Fitting a helical minibinder to NusG

A phenylalanine on a loop of the bacterial transcription factor NusG, with a methionine and a proline beside it, offered a greasy handhold amid charged neighbours. Two helices of an 83-residue minibinder, its first and third, lay against this site. Every structure and binding effect described here was predicted by a model, and none was measured in an experiment.

The target sequence: MTNWFVLHIRSGQEKKVKRYLENLQAKLPDQVKRVLLPTEQVTEMSEGEKKIKSQYFMPGYMILELEDNEEILHEIQTIPGILGFLGDGKNPAPLSEEEVKNILSLVEERKEKPLLQYEFARGDQVEIRDGPFANFSGLVEEVNSEKEKIKVSVSIFGRSTLVELDVWQVEKV

The starting binder: PPPARQRRARRRLFFRVLRAFRLGGPPTGLFSEIPSLIISMDDRDAQIFLILARLIARSVNNPEARAELRRIIEALERRLRRR

Here is the predicted structure of the unmutated complex.
């Protein structure tokens, strides 16, 4: 029977520990089922330039699907760079199915919709960089941070038009 | 500083808070920043923080640290319910 566990790792040792665990997985595939060190890409818009950076989704933590027995759990804890499993005092505590679902869902969501950081507020002057309104200027009227949308009032032929855009389509002037 | 830089700093801070509790007690040098962190954390990071914080709370031996961590957990739970 397998369960999912959270492994706490010394900062900076994530790749080394992952490599060690993947080697162990190759030798003991029935005991070490999954080794996850999730990353996300963060897209930043600065001066109209798209900068893509990779970062750990949970720095210093890995998620493992393991056979729930003392021998493999103890063996993993002997790997250099590991601070231990999260759990109930001395014993690793497995994640619930809901907790696993939540973590994996968040990882998948980040793949479909890369996180963009925006710096816009109502009243900001912006220039539209992409789409049918490219090169138009406007004022921010509303920002929806959860949907990463922005409503911009754009002057077109002397008339103000409200346009809904994705935050990555605009740049602050 | 840019919002992306601020988000990365907030993520780094909350993992430092978790590490401090994991290693033995409340993060005395970070204690004043915790309320601001709770308010400013996005919902996705808050969900991850809750999962990890609940697991860590089971293993914290210091009663003051355990109580503080549970208060943080409750504050985040209340925040997420109001969405």
């Amino acid at each position: 029977m397998t369960n999912w566990f959270v492994l706490h790792i010394r900062s900076g040792q994530e790749k080394k520990v992952k490599r060690y665990l993947e080697n162990l997985q190759a030798k003991l595939p029935d005991q070490v089922k999954r080794v996850l060190l999730p990353t996300e890409q963060v897209t930043e818009m600065s001066e109209g330039e798209k900068k893509i950076k990779s970062q750990y989704f949970m720095p210093g933590y890995m998620i493992l699907e393991l056979e729930d027995n003392e021998e493999i759990l103890h063996e993993i804890q002997t790997i250099p760079g590991i601070l231990g499993f999260l759990g109930d005092g001395k014993n690793p505590a497995p994640l619930s199915e809901e907790e696993v679902k939540n973590i994996l869902s968040l990882v998948e969501e980040r793949k479909e919709k890369p996180l963009l950081q925006y710096e816009f507020a109502r009243g900001d002057q912006v220039e539209i960089r992409d789409g049918p309104f490219a090169n138009f200027s406007g004022l921010v009227e509303e920002v929806n941070s959860e949907k990463e949308k922005i409503k911009v009032s754009v002057s077109i032929f002397g008339r103000s038009t409200l346009v809904e855009l994705d935050v990555w389509q605009v740049e602050k002037v | 500083p840019p919002p992306a830089r601020q988000r990365r700093a907030r993520r780094r801070l909350f993992f430092r808070v978790l590490r401090a509790f994991r290693l033995g007690g409340p993060p005395t040098g970070l204690f004043s920043e915790i309320p601001s962190l709770i308010i400013s954390m996005d919902d996705r990071d808050a969900q991850i923080f809750l999962i990890l914080a609940r697991l860590i709370a089971r293993s914290v031996n210091n009663p003051e640290a355990r109580a503080e961590l549970r208060r943080i957990i409750e504050a985040l739970e209340r925040r997420l319910r109001r969405r």

Each step mutated the best design so far, the template, and was compared with it. Residues written like F57 belong to the target, while the binder's are given by position.

The first step changed A to P at position 4, against Q117, and I to V at position 48, against F57, M58 and L106. The pair was predicted to boost binding and became the template. Proline kept Q117, while valine kept only F57. Proline's tolerance for the start of a helix may have mattered, but the contacts did not explain the gain.

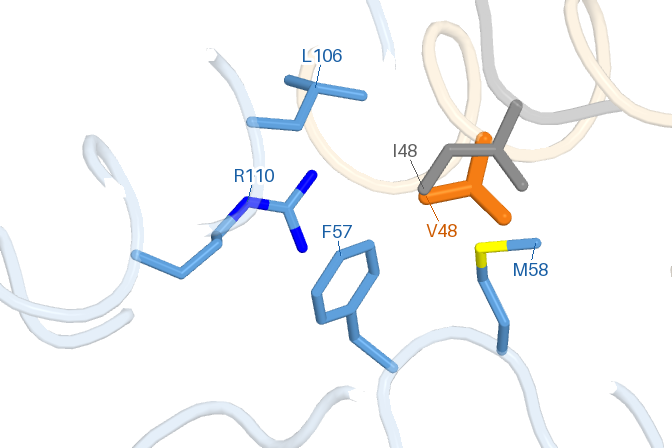
I to V at position 48 near F57, M58 and L106, with the old side chain gray, the new one orange and target residues blue. The close-ups each come from a single predicted structure, whose polar contacts are dashed; the text goes by what most predictions agree on, which may be fewer bonds.

Next came A to H at position 9, which had no steady partner, and I to T at position 56, which rested on L86. Predicted binding was boosted, and both were kept. Neither new side chain held a contact, but the serine at position 59 gained a hydrogen bond to the G87 backbone, so the benefit may have been indirect.

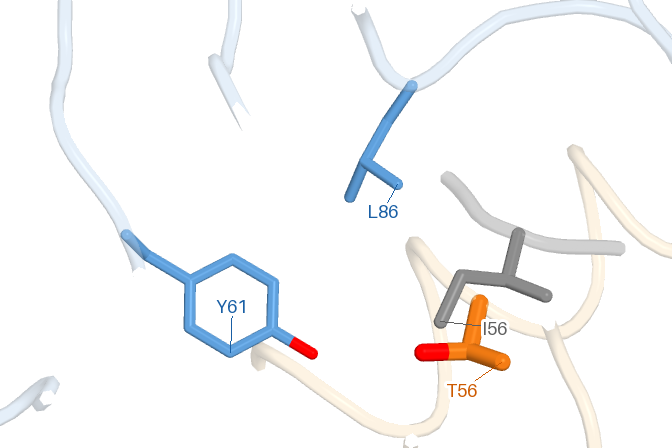
I to T at position 56, with Y61 and L86.

The third step, in the first helix, made R to I at position 8, by then without a steady contact, and F to L at position 15, which lay on M58, P59 and Y61. This was predicted to boost binding and was carried forward. The binder shifted: isoleucine met V42 and L115, leucine kept M58 and Y61, and the arginine at position 19 reached H8 and the P59 backbone. A smaller side chain and a new hydrophobic contact perhaps let the helix settle better.

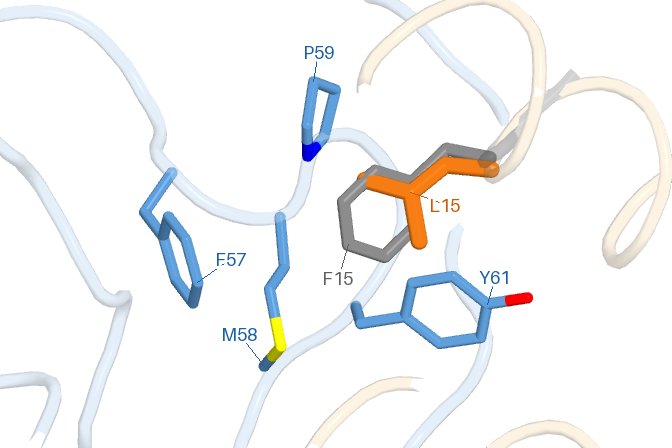
F to L at position 15 near F57, M58, P59 and Y61, with the old binder laid onto the new pose.

Then came H to A at position 9, where histidine now packed against and hydrogen-bonded to W168, and L to F at position 15, over M58 and Y61. These reversions were predicted to diminish binding sharply, and the template stood. Phenylalanine regained P59, but position 9 lost W168 and position 19 lost its contacts. Either the missing histidine or the bulkier ring could have been responsible.

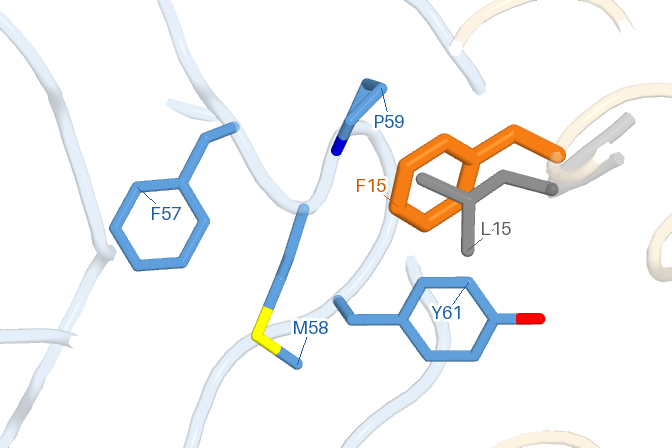
L to F at position 15, with F57, M58, P59 and Y61.

The fifth step made I to L at position 8, on V42 and L115, and R to L at position 44. That third-helix arginine hydrogen-bonded to S105, lay along L106 and formed a salt bridge with E109. Predicted binding was greatly diminished. Position 8 lost L115, and position 44 still touched L106 and E109 but without polar bonds. Leucine could plausibly imitate arginine's stem, though not its charged tip.

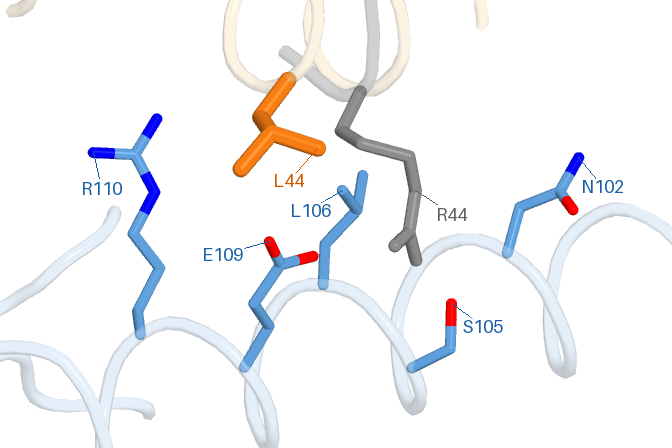
R to L at position 44, with S105, L106 and E109.

Four mutations followed: R to N at position 22, which bonded to H8 and the backbone of L83 and F85; D to E at position 42 and D to N at position 45, both paired with R110; and L to H at position 55, on V6 and L86. They were predicted to diminish binding severely and were dropped. No reliable pose emerged. Lost reach, lost charge and a polar ring on a greasy patch were all possible causes.

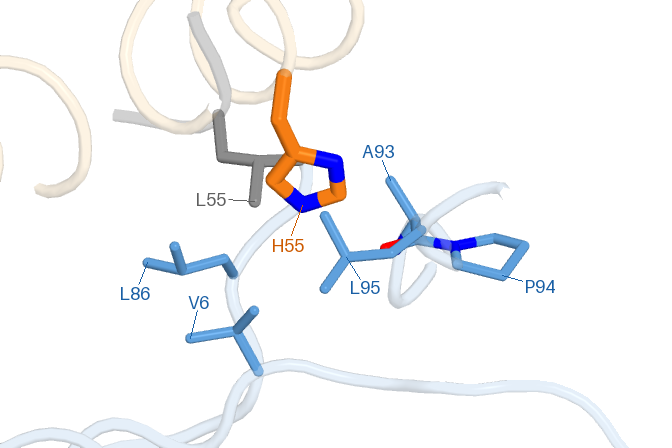
L to H at position 55, with V6, L86 and L95.

The seventh step tried R to I at position 5, against V167 and W168, and R to H at position 44, against S105, L106 and E109. The model predicted much diminished binding. Isoleucine kept only W168. Histidine retained L106 and hydrogen-bonded to E109, but as a short, mostly neutral residue it probably made a poor substitute for the salt bridge.

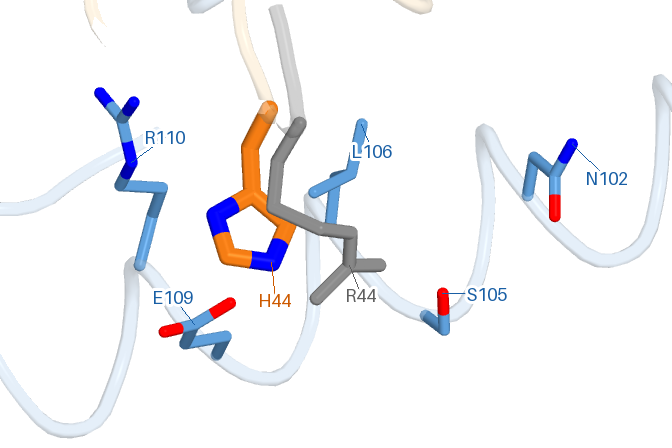
R to H at position 44, with S105, L106 and E109.

Then came P to S at position 1 and A to G at position 53, neither in steady contact, with R to Q at position 7, which grazed L115. A boost in binding was predicted, making this the template. Glutamine only brushed R110, while elsewhere position 4 gained L115 and position 49 gained F57. Removing a positive charge near R110 may have helped.

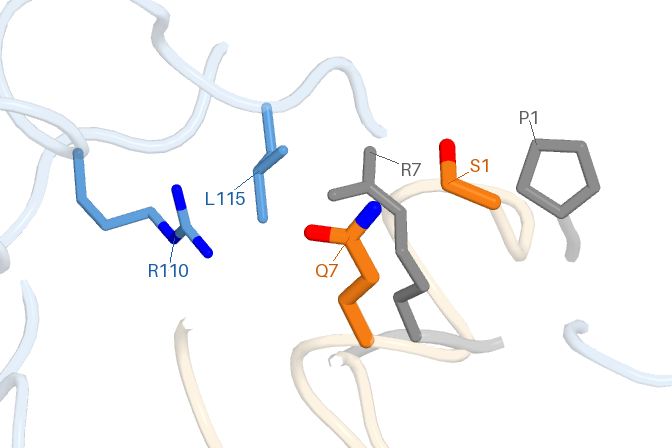
R to Q at position 7 and P to S at position 1, with R110 and L115.

The ninth step made I to H at position 51, on E99 and I103, and L to S at position 55, on V6, L86 and L95. Binding was predicted to be heavily diminished, and the variant was set aside. The model could not place it with confidence, suggesting that this largely hydrophobic surface needed nonpolar partners.

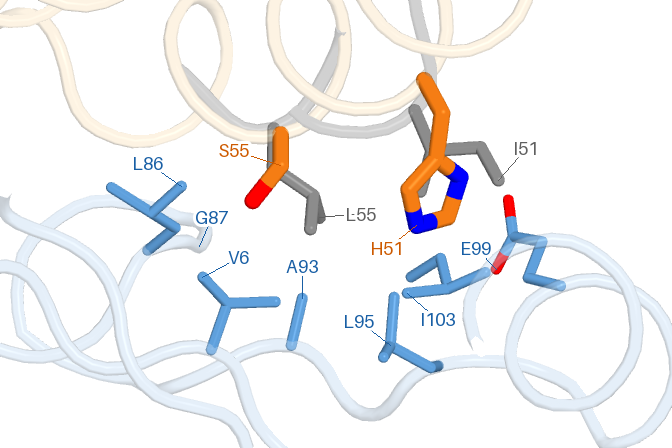
I to H at position 51 and L to S at position 55 near V6, L86, L95, E99 and I103, laid onto the template's pose.

Next were I to S at position 8, on L115, and R to E at position 11, which paired with E40 and lay against F57, close to R110. These too were predicted to diminish binding greatly. The binder moved, serine barely reached Q55, and glutamate held nothing. Repulsion from E40 probably outweighed any attraction to R110, though the lost hydrophobic contact may also have counted.

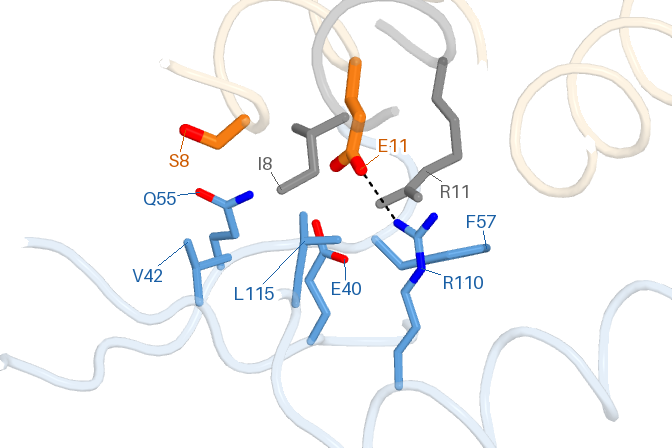
R to E at position 11 and I to S at position 8, with E40, Q55, F57, R110 and L115.

The eleventh step combined I to R at position 39 and S to Y at position 40, both without steady contacts, with D to E at position 45, paired with R110, and S to G at position 59, hydrogen-bonded to G87. The set was predicted to boost binding and was adopted. Glutamate kept the salt bridge, glycine kept a backbone bond to G87, and the other two still made no contact. Little at the interface accounted for the improvement.

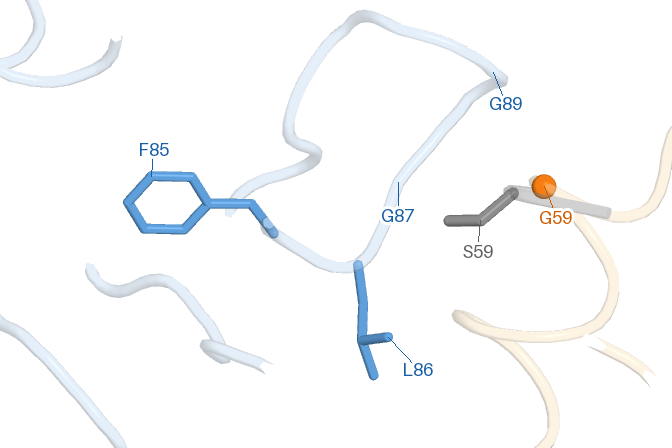
S to G at position 59, with L86, G87 and G89.

Then came P to T at position 3, which touched E171, with P to L at position 35 and S to R at position 36, second-helix residues with no steady partners. Predicted binding was strongly diminished, so the template remained. Arginine gained a salt bridge to D130, but threonine lost E171 and the first helix lost contacts with F120, L115 and Q55. The prolines may have been maintaining the binder's shape.

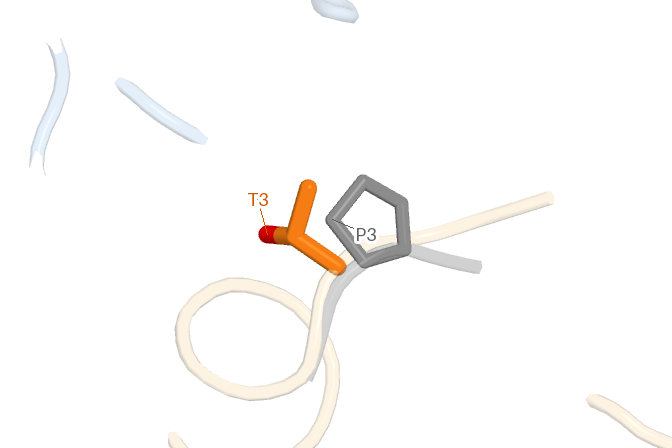
P to T at position 3, with the old binder laid onto the new pose and no target residue close enough to draw.

The thirteenth step made R to K at position 11, against E40 and F57, and R to S at position 58, salt-bridged to D88. The prediction was for sharply diminished binding. Lysine kept E40 and bonded to the F57 backbone instead of packing there, while serine merely grazed the loop around D88. The lost salt bridge was a plausible cause, though lysine could not be cleared.

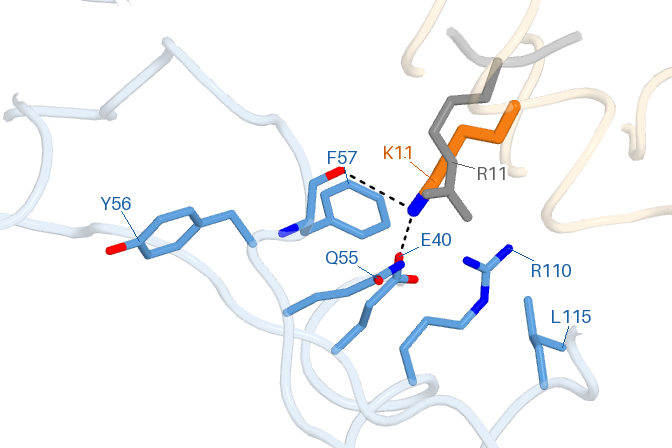
R to K at position 11, with E40, F57 and R110.

The following step made P to A at position 4, on L115, L116 and Q117; R to I at position 44, on S105, L106 and E109; E to R at position 45, paired with R110; and F to L at position 49, on F57 and M58. Binding was predicted to be far diminished, and all four were discarded. No dependable pose was found, perhaps because two salt bridges were removed and a positive charge put beside R110.

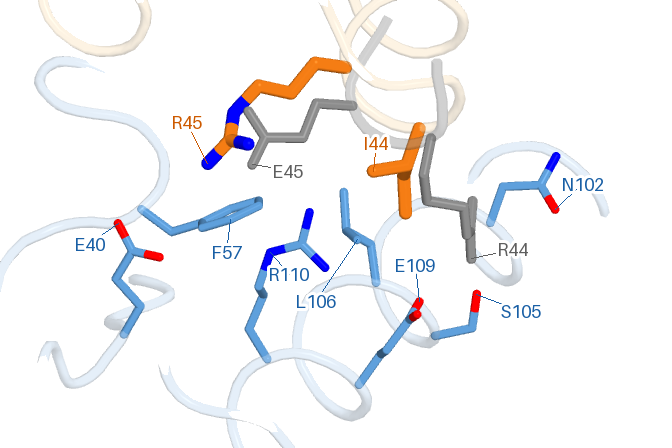
R to I at position 44 and E to R at position 45 near S105, L106, E109 and R110, laid onto the template's pose.

The fifteenth step tried R to A at position 19, which contacted H8, Y61 and the P59 backbone, and A to L at position 57, which had no steady partner. Predicted binding was essentially unchanged, and the template stayed. Alanine scarcely touched H8 and Y61, and leucine found nothing. Despite its contacts, that arginine appeared dispensable.

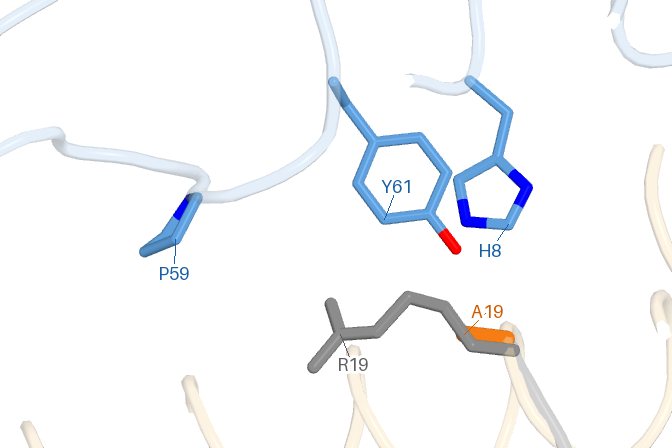
R to A at position 19, with H8, P59 and Y61.

Next came R to K at position 5, which bonded to the Y118 backbone and lay on F120, V167 and W168; I to L at position 8, on L115; H to F at position 9, on W168; and R to Q at position 19, on H8, P59 and Y61. Together they were predicted to diminish binding and were not kept. Glutamine preserved its contacts, but lysine retained only W168, and leucine and phenylalanine lost their holds. The cost therefore seemed to lie near the start of the helix.

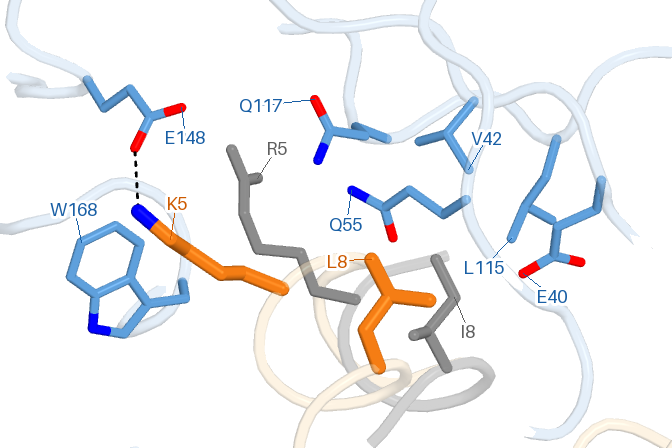
R to K at position 5 and I to L at position 8, with L115, Q117 and W168.

Then came P to L at position 27 and S to R at position 36, neither in steady contact with the target. Predicted binding held about level, leaving the template in place. Leucine made no contact, and arginine again paired with D130, an outlying salt bridge that apparently added little. This also pointed to the proline mutations as the likelier trouble in the twelfth step.

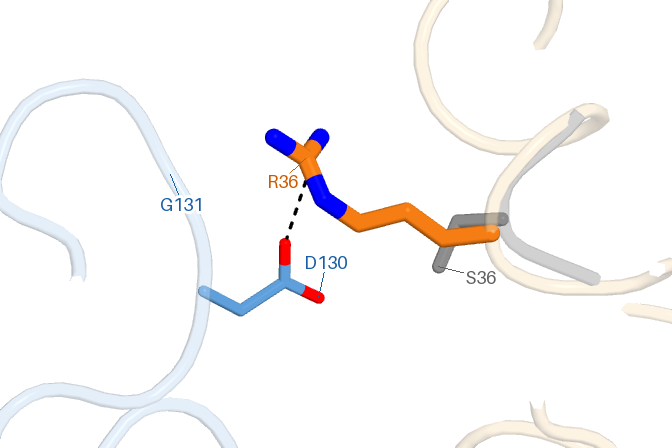
S to R at position 36, with D130 and G131.

The best design was thus the template from the eleventh step, carrying the mutations of the first, second, third, eighth and eleventh. It had a confidently modelled interface and was predicted to bind far better than the start.

Its sequence: SPPPRQQIHRRRLFLRVLRAFRLGGPPTGLFSEIPSLIRYMDDREAQVFLILGRLTARGVNNPEARAELRRIIEALERRLRRR

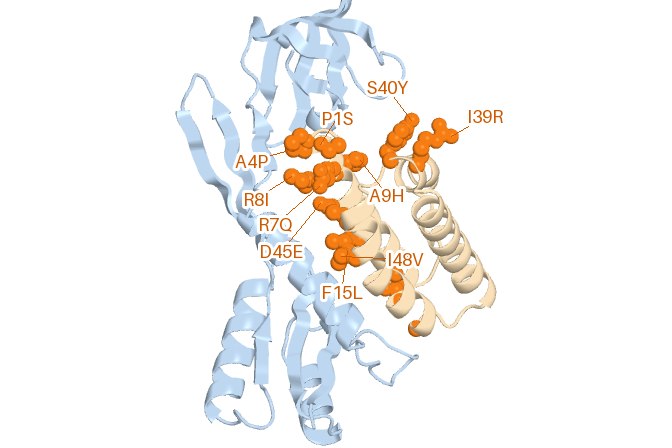
The final complex, with the target pale blue, the binder pale orange and side chains that differ from the start as orange spheres.

Since mutations always came in groups, the lessons were inferences. The predictions favored a hydrophobic core: leucine at position 15 and phenylalanine at 49 around F57, M58 and Y61, valine at 48 and isoleucine at 51 against I103, and leucine at 55 on L86. They also favored proline at position 4 and isoleucine at 8 on L115, with arginine at 5 and histidine at 9 on W168.

Around that core, they favored matched charges: arginines at positions 11, 44 and 58 for E40, E109 and D88, and acids at 42 and 45 for R110. Changes to avoid, on these predictions, were polar residues at positions 51 and 55, reversed charges at 11 and 45, uncharged replacements at 44, and removal of the prolines at 3 and 35 together.